Scientist: The target is a DUF1877 family protein from Hamadaea, possibly just one domain of it.

Its sequence is MGILTDYFAATPAEAAACQEHGPLPTDLPQLAAKWVEPTILLGRLWAAVDGVKYNQRRHHGDEEMLEPSDEEGPWVIRIREECRAAIAGIPDERIPELAAKWSEAEEWMRPEPDWLAKLIPELRAVARAGIGDRAMYVWICL

The starting 64-residue minibinder is MKIEEDDKYSYIKLTKDGKEYVIEFPKDATSIDDVIYVKSDSDDPDEVRQIVLLIFFIYKKLKQ

Predicted complex (target, then binder):
Amino acid sequence: MGILTDYFAATPAEAAACQEHGPLPTDLPQLAAKWVEPTILLGRLWAAVDGVKYNQRRHHGDEEMLEPSDEEGPWVIRIREECRAAIAGIPDERIPELAAKWSEAEEWMRPEPDWLAKLIPELRAVARAGIGDRAMYVWICL
Amino acid sequence: MKIEEDDKYSYIKLTKDGKEYVIEFPKDATSIDDVIYVKSDSDDPDEVRQIVLLIFFIYKKLKQ
Repeated sequence: MGILTDYFAATPAEAAACQEHGPLPTDLPQLAAKWVEPTILLGRLWAAVDGVKYNQRRHHGDEEMLEPSDEEGPWVIRIREECRAAIAGIPDERIPELAAKWSEAEEWMRPEPDWLAKLIPELRAVARAGIGDRAMYVWICL
Repeated sequence: MKIEEDDKYSYIKLTKDGKEYVIEFPKDATSIDDVIYVKSDSDDPDEVRQIVLLIFFIYKKLKQ
């Protein structure tokens, strides 16, 4: 059970093609995740990377929602480049500290630092693939 | 997900995996802390909080 939040790296055209079925049937760099909300949760990770307190106006991980969009979804949302870059640049030695800080976010459902320490390098790999003519996106399916 | 609105409030209903989630908030809400009503037949309060978070986020993106 859970809400799908599949993160992936794609060109704008590739991201638009993922609208109906997500990135899973493709060979795009991706992370099939659940419950990893792109605005607040990703923003809290971003703030932890920067070593500052979370600021909702500054640290929101989302940017545009791709069209077409409706009340039923699924939805494809582009991740802010600054957020992507912060995640892409996480050095291995900071992963345990960042996982611990991220696990403190009240928005988590049953957070565990060991699980987050595994999630961060997977998320980082998607972020690193989202360069050049690609960007980082999330596909959300309720 | 169904969205119904009047002059001041938004009402969102979602059915997910046989469970119902209903939230109400002012149309000018800027945070999930502004949500004034939550009904759910889920017995997991952390699950409810995460779904409310995602529903509120999607609503705001749709209204942009």

What is the site like?

Colleague: It mixes hydrophobic target residues, such as W35, I40 and I140, with acidic ones, such as D62 and E107. Every structure and outcome here is computed, and none is measured.

Scientist: Say whether the binder edit I51W raises binding.

Colleague: It doesn't; predicted binding is flat. The helix residue I51 rests on target W35. The tryptophan variant has no reliable pose, so its contacts are unknown.

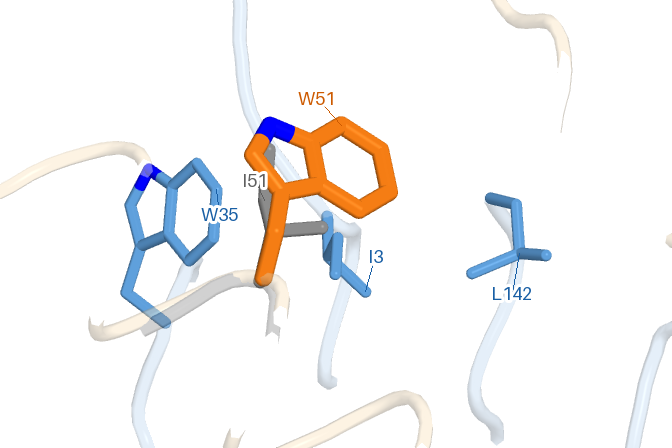
I51W near target I3, W35 and L142, with the old side chain gray, the new one orange and target residues blue. Throughout, dashed lines are the polar contacts of just the one model drawn; the text counts only contacts that most of the models share.

Scientist: With M1K and K16Y together, does it bind less well than the current lead?

Colleague: No, it is predicted to bind about as well. The binder's terminal M1 touches target W75 and L142, and its strand residue K16 also meets L142. The variant's placement is too uncertain to interpret.

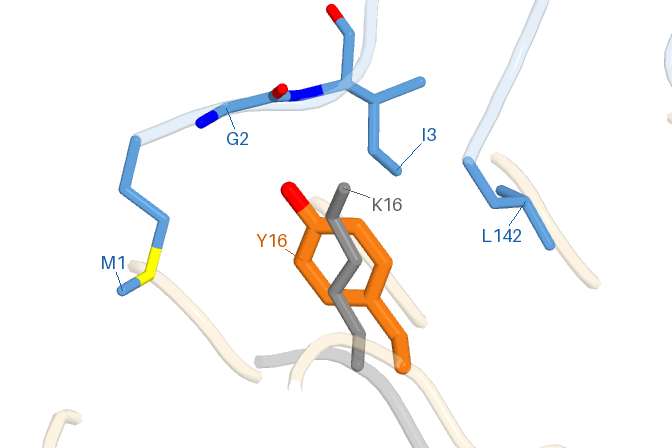
K16Y beside target M1, G2, I3 and L142.

Scientist: Is the F57L variant the better binder?

Colleague: No, it is predicted comparable. In the helix, leucine keeps the ring's contacts with target P38, D62 and I77 but loses T39 and I140. The full ring seems dispensable.

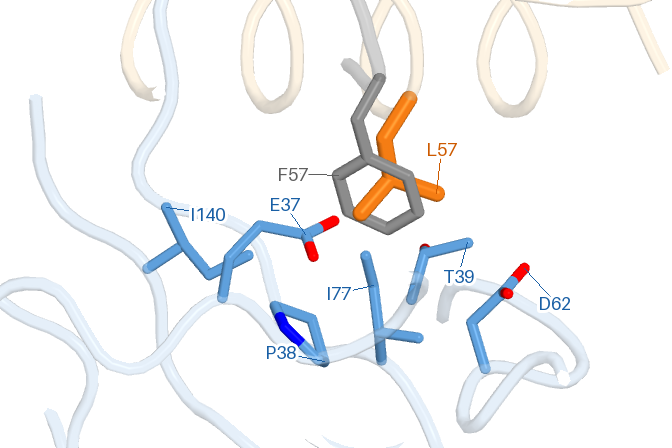
F57L with target P38, T39, D62, I77 and I140.

Scientist: Compared with the current lead, does I3K improve binding?

Colleague: No, predicted binding is on a par. The binder's I3, in its first strand, lies against target E71. Lysine could pair with that acid, but no dependable pose shows it doing so.

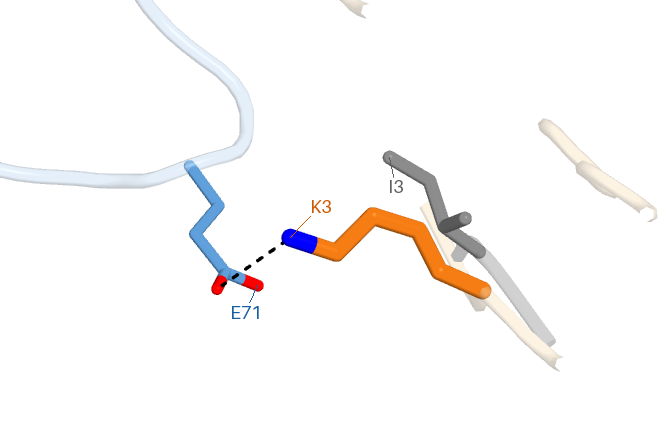
I3K next to target E71.

Scientist: Do L54F and K60R together give better affinity?

Colleague: Yes, better predicted affinity, and both carry forward. In the helix, F54 keeps leucine's contacts with target I3, W35 and E37 and adds T5 and I140, while position 60 has no steady contact before or after. The ring plausibly fills the space better, though this step cannot separate the edits.

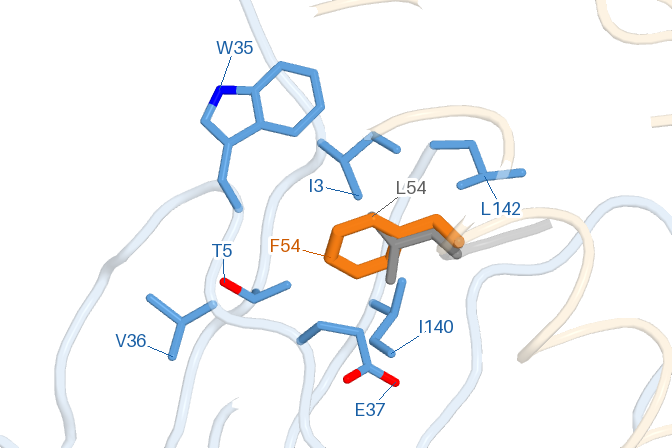
L54F among target I3, T5, W35, E37 and I140.

Scientist: Where does a variant with K2E, R49W and I58V land?

Colleague: Below the current lead, as predicted. Beforehand, the binder's K2 grazes target E71, R49 hydrogen-bonds to the backbone of target E106, and I58 leans on target W75. With three edits and no trustworthy pose, the cause stays open.

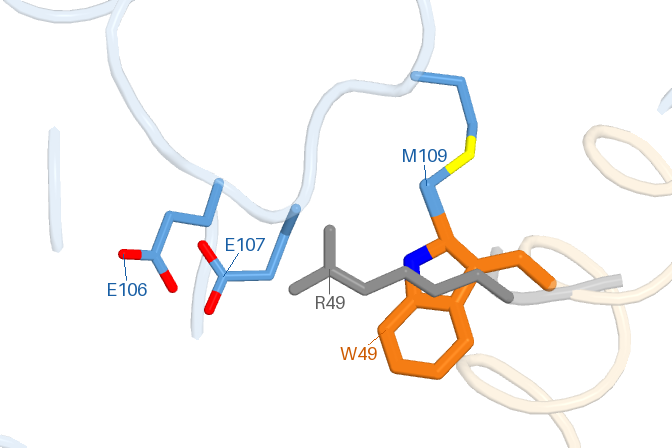
R49W near target E106, E107 and M109.

Scientist: Say whether T30L raises binding.

Colleague: It doesn't; computed binding is level. Either side chain in this binder loop only brushes target Q56, so the extra hydrophobic surface apparently finds little to cover.

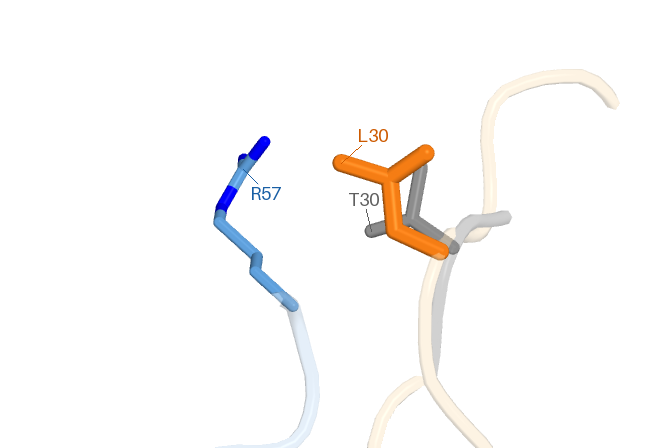
T30L near target R57.

Scientist: Does D46N bind less well than the current lead?

Colleague: No, just as well in the predictions. This helix position stays against target M109 but loses its salt bridge to target R110, suggesting that the charge pair adds little.

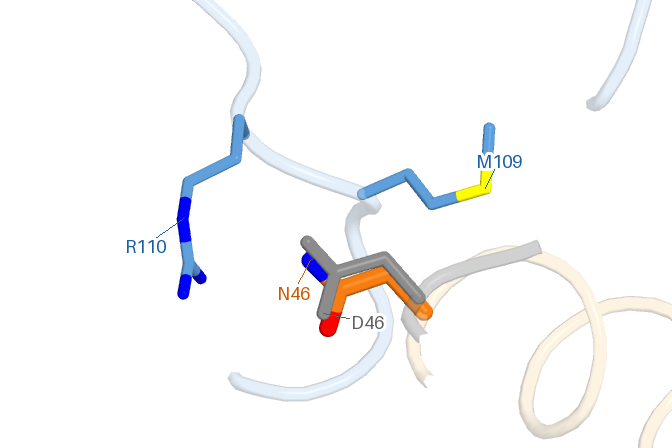
D46N beside target M109 and R110.

Scientist: Is K2N the better binder?

Colleague: No, it is predicted comparable. In this strand position, both lysine and asparagine merely skim target E71, which may be why the charge hardly matters.

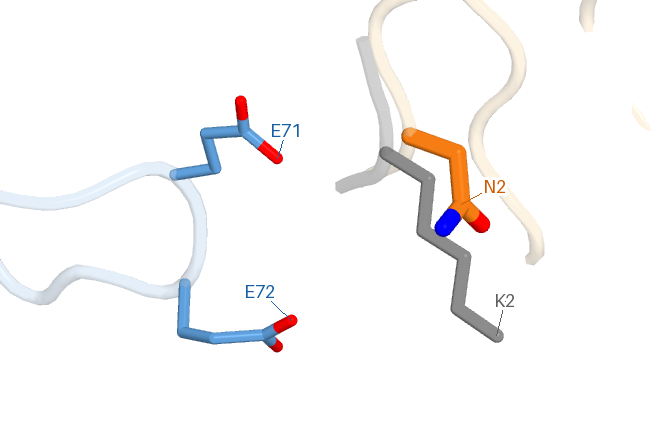
K2N near target E71 and E72.

Scientist: Against the current lead, does Q50M improve binding?

Colleague: Yes, predicted binding improves, and the edit stays. From the helix, glutamine hydrogen-bonds to the backbone of target W35 and M109. Methionine gives up those bonds and nestles against target W35 and W108. A flexible nonpolar chain probably suits those rings better.

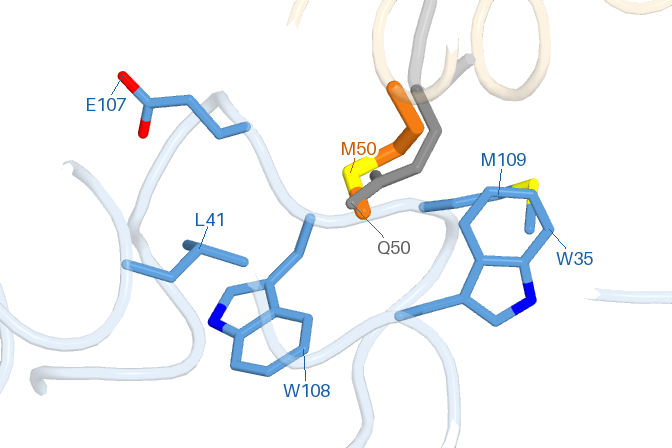
Q50M with target W35, L41, W108 and M109.

Scientist: Does D46Y give better affinity?

Colleague: No, poorer predicted affinity. Tyrosine still touches target M109 but loses the bridge to target R110, and the binder's neighboring E47 loses its M109 contact. Asparagine shed that bridge harmlessly, so bulk is the likelier problem.

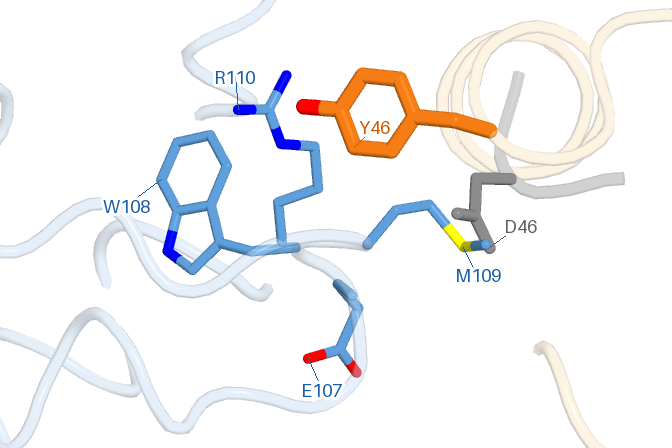
D46Y beside target W108, M109 and R110.

Scientist: Where does K61L land?

Colleague: Above the current lead in the predictions, so it takes over. Near the helix's end, lysine forms a salt bridge with target D62, bonds to the E63 backbone and touches E64 and M65. Leucine instead sits against target D62, M65 and I77. Covering that nonpolar patch seems worth more than the polar links.

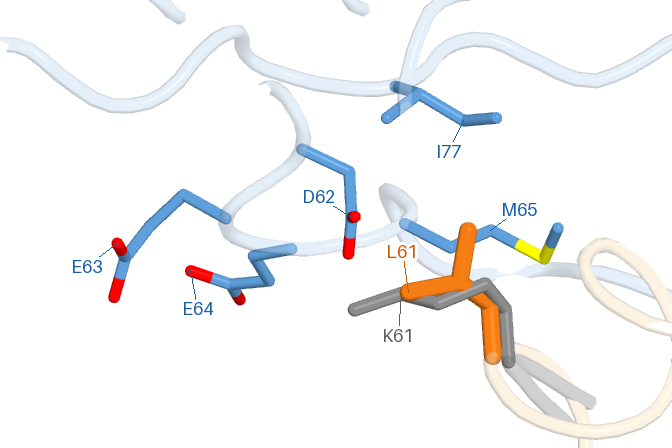
K61L with target D62, E63, E64, M65 and I77.

Scientist: Say whether D46N raises binding on this background.

Colleague: It doesn't; predicted binding is flat. Aspartate here only touches target M109, and asparagine adds a hydrogen bond to its backbone. The binder's D44 loses a salt bridge with target R110, possibly offsetting that.

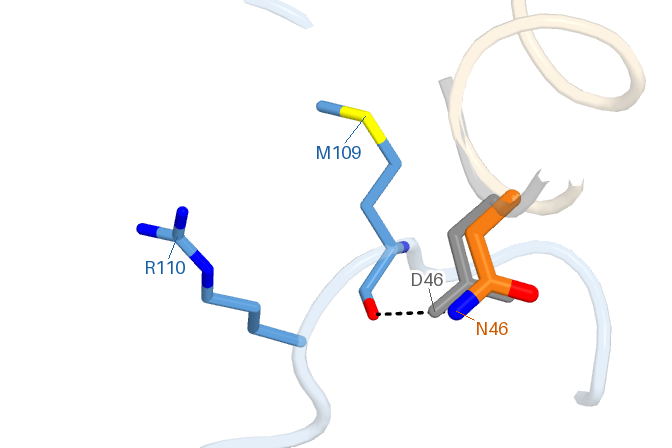
D46N near target M109 and R110.

Scientist: Does F57N bind less well than the current lead?

Colleague: No, it is predicted to bind better, and it is kept. Phenylalanine now touches target T39 and I40, while asparagine touches only T39. The binder's R60 gains a salt bridge with target D62, the partner K61 once had. A small polar residue may make room for that pairing; shrinking to leucine brought no gain, but that was before R60 arrived.

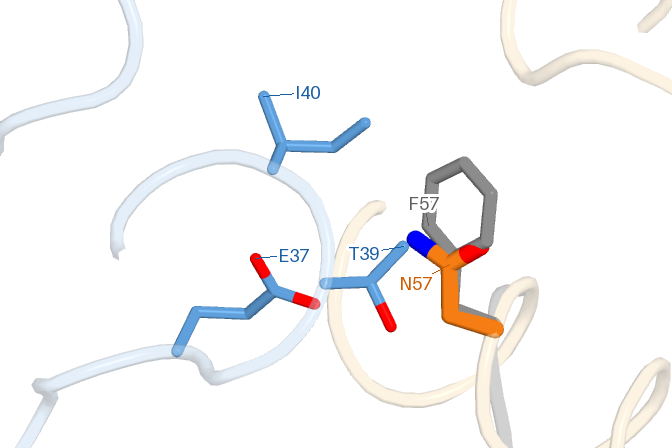
F57N beside target E37, T39 and I40.

Scientist: With F25A, D46A and L53M together, is it the better binder?

Colleague: Yes, predicted better, and all three carry forward. In the helix, M53 keeps leucine's contacts with target E37, I40 and E107 and also reaches L41, while A46 stays on target M109. Strand position 25 has no steady target contact either way. The binder's I32 also settles onto target I40. Methionine's reach may help, but no edit is isolated.

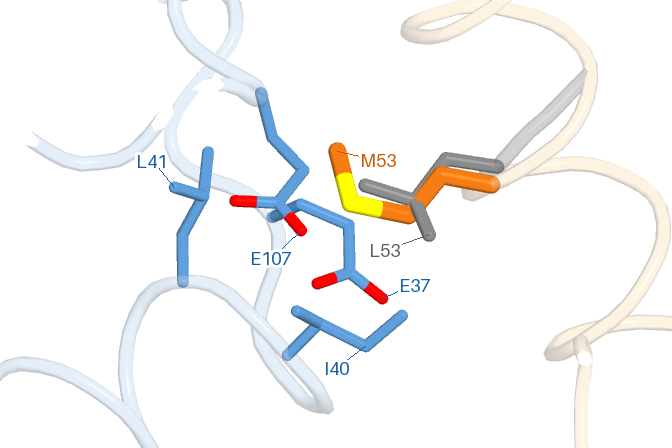
L53M among target E37, I40, L41 and E107.

Scientist: Compared with the current lead, does I32V improve binding?

Colleague: No, predicted binding is on a par. The shorter loop residue only grazes target I40 and Q56, so isoleucine's closer contact with I40 seems minor.

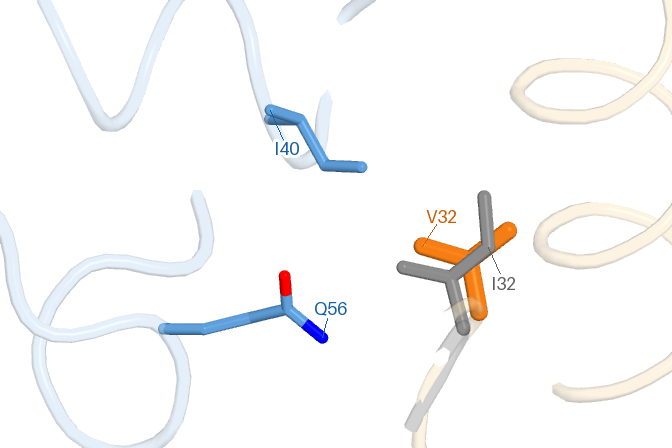
I32V near target I40 and Q56.

Scientist: Which design is best overall?

Colleague: The one carrying F25A, D46A, Q50M, L53M, L54F, F57N, K60R and K61L. It is predicted to bind far better than the start, with a confidently modelled interface.

Its sequence is MKIEEDDKYSYIKLTKDGKEYVIEAPKDATSIDDVIYVKSDSDDPAEVRMIVMFIFNIYRLLKQ

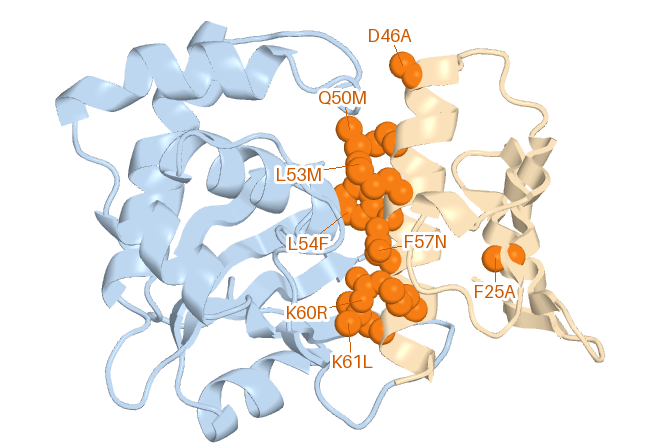
The final complex, with the target pale blue, the binder pale orange and side chains that differ from the start as orange spheres.

Scientist: What does this target want from a binder?

Colleague: The predictions favor a largely nonpolar helix face. Binder M50 covers target W35, L41, W108 and M109, and binder L61 covers target M65 and I77; each helps as a lone edit. Binder F54 on target W35 and I140, and M53 on target I40 and L41, extend that face, though both arrive alongside other edits.

They also favor small, polar asparagine at binder position 57, near an R60 that pairs with target D62 and hydrogen-bonds to T39. Keep position 46 small, avoiding tyrosine, and avoid combining K2E, R49W and I58V. The edits tried alone at peripheral positions 2, 30 and 32 offer little, and a salt bridge or hydrogen bond need not be preserved where a nonpolar side chain fits better.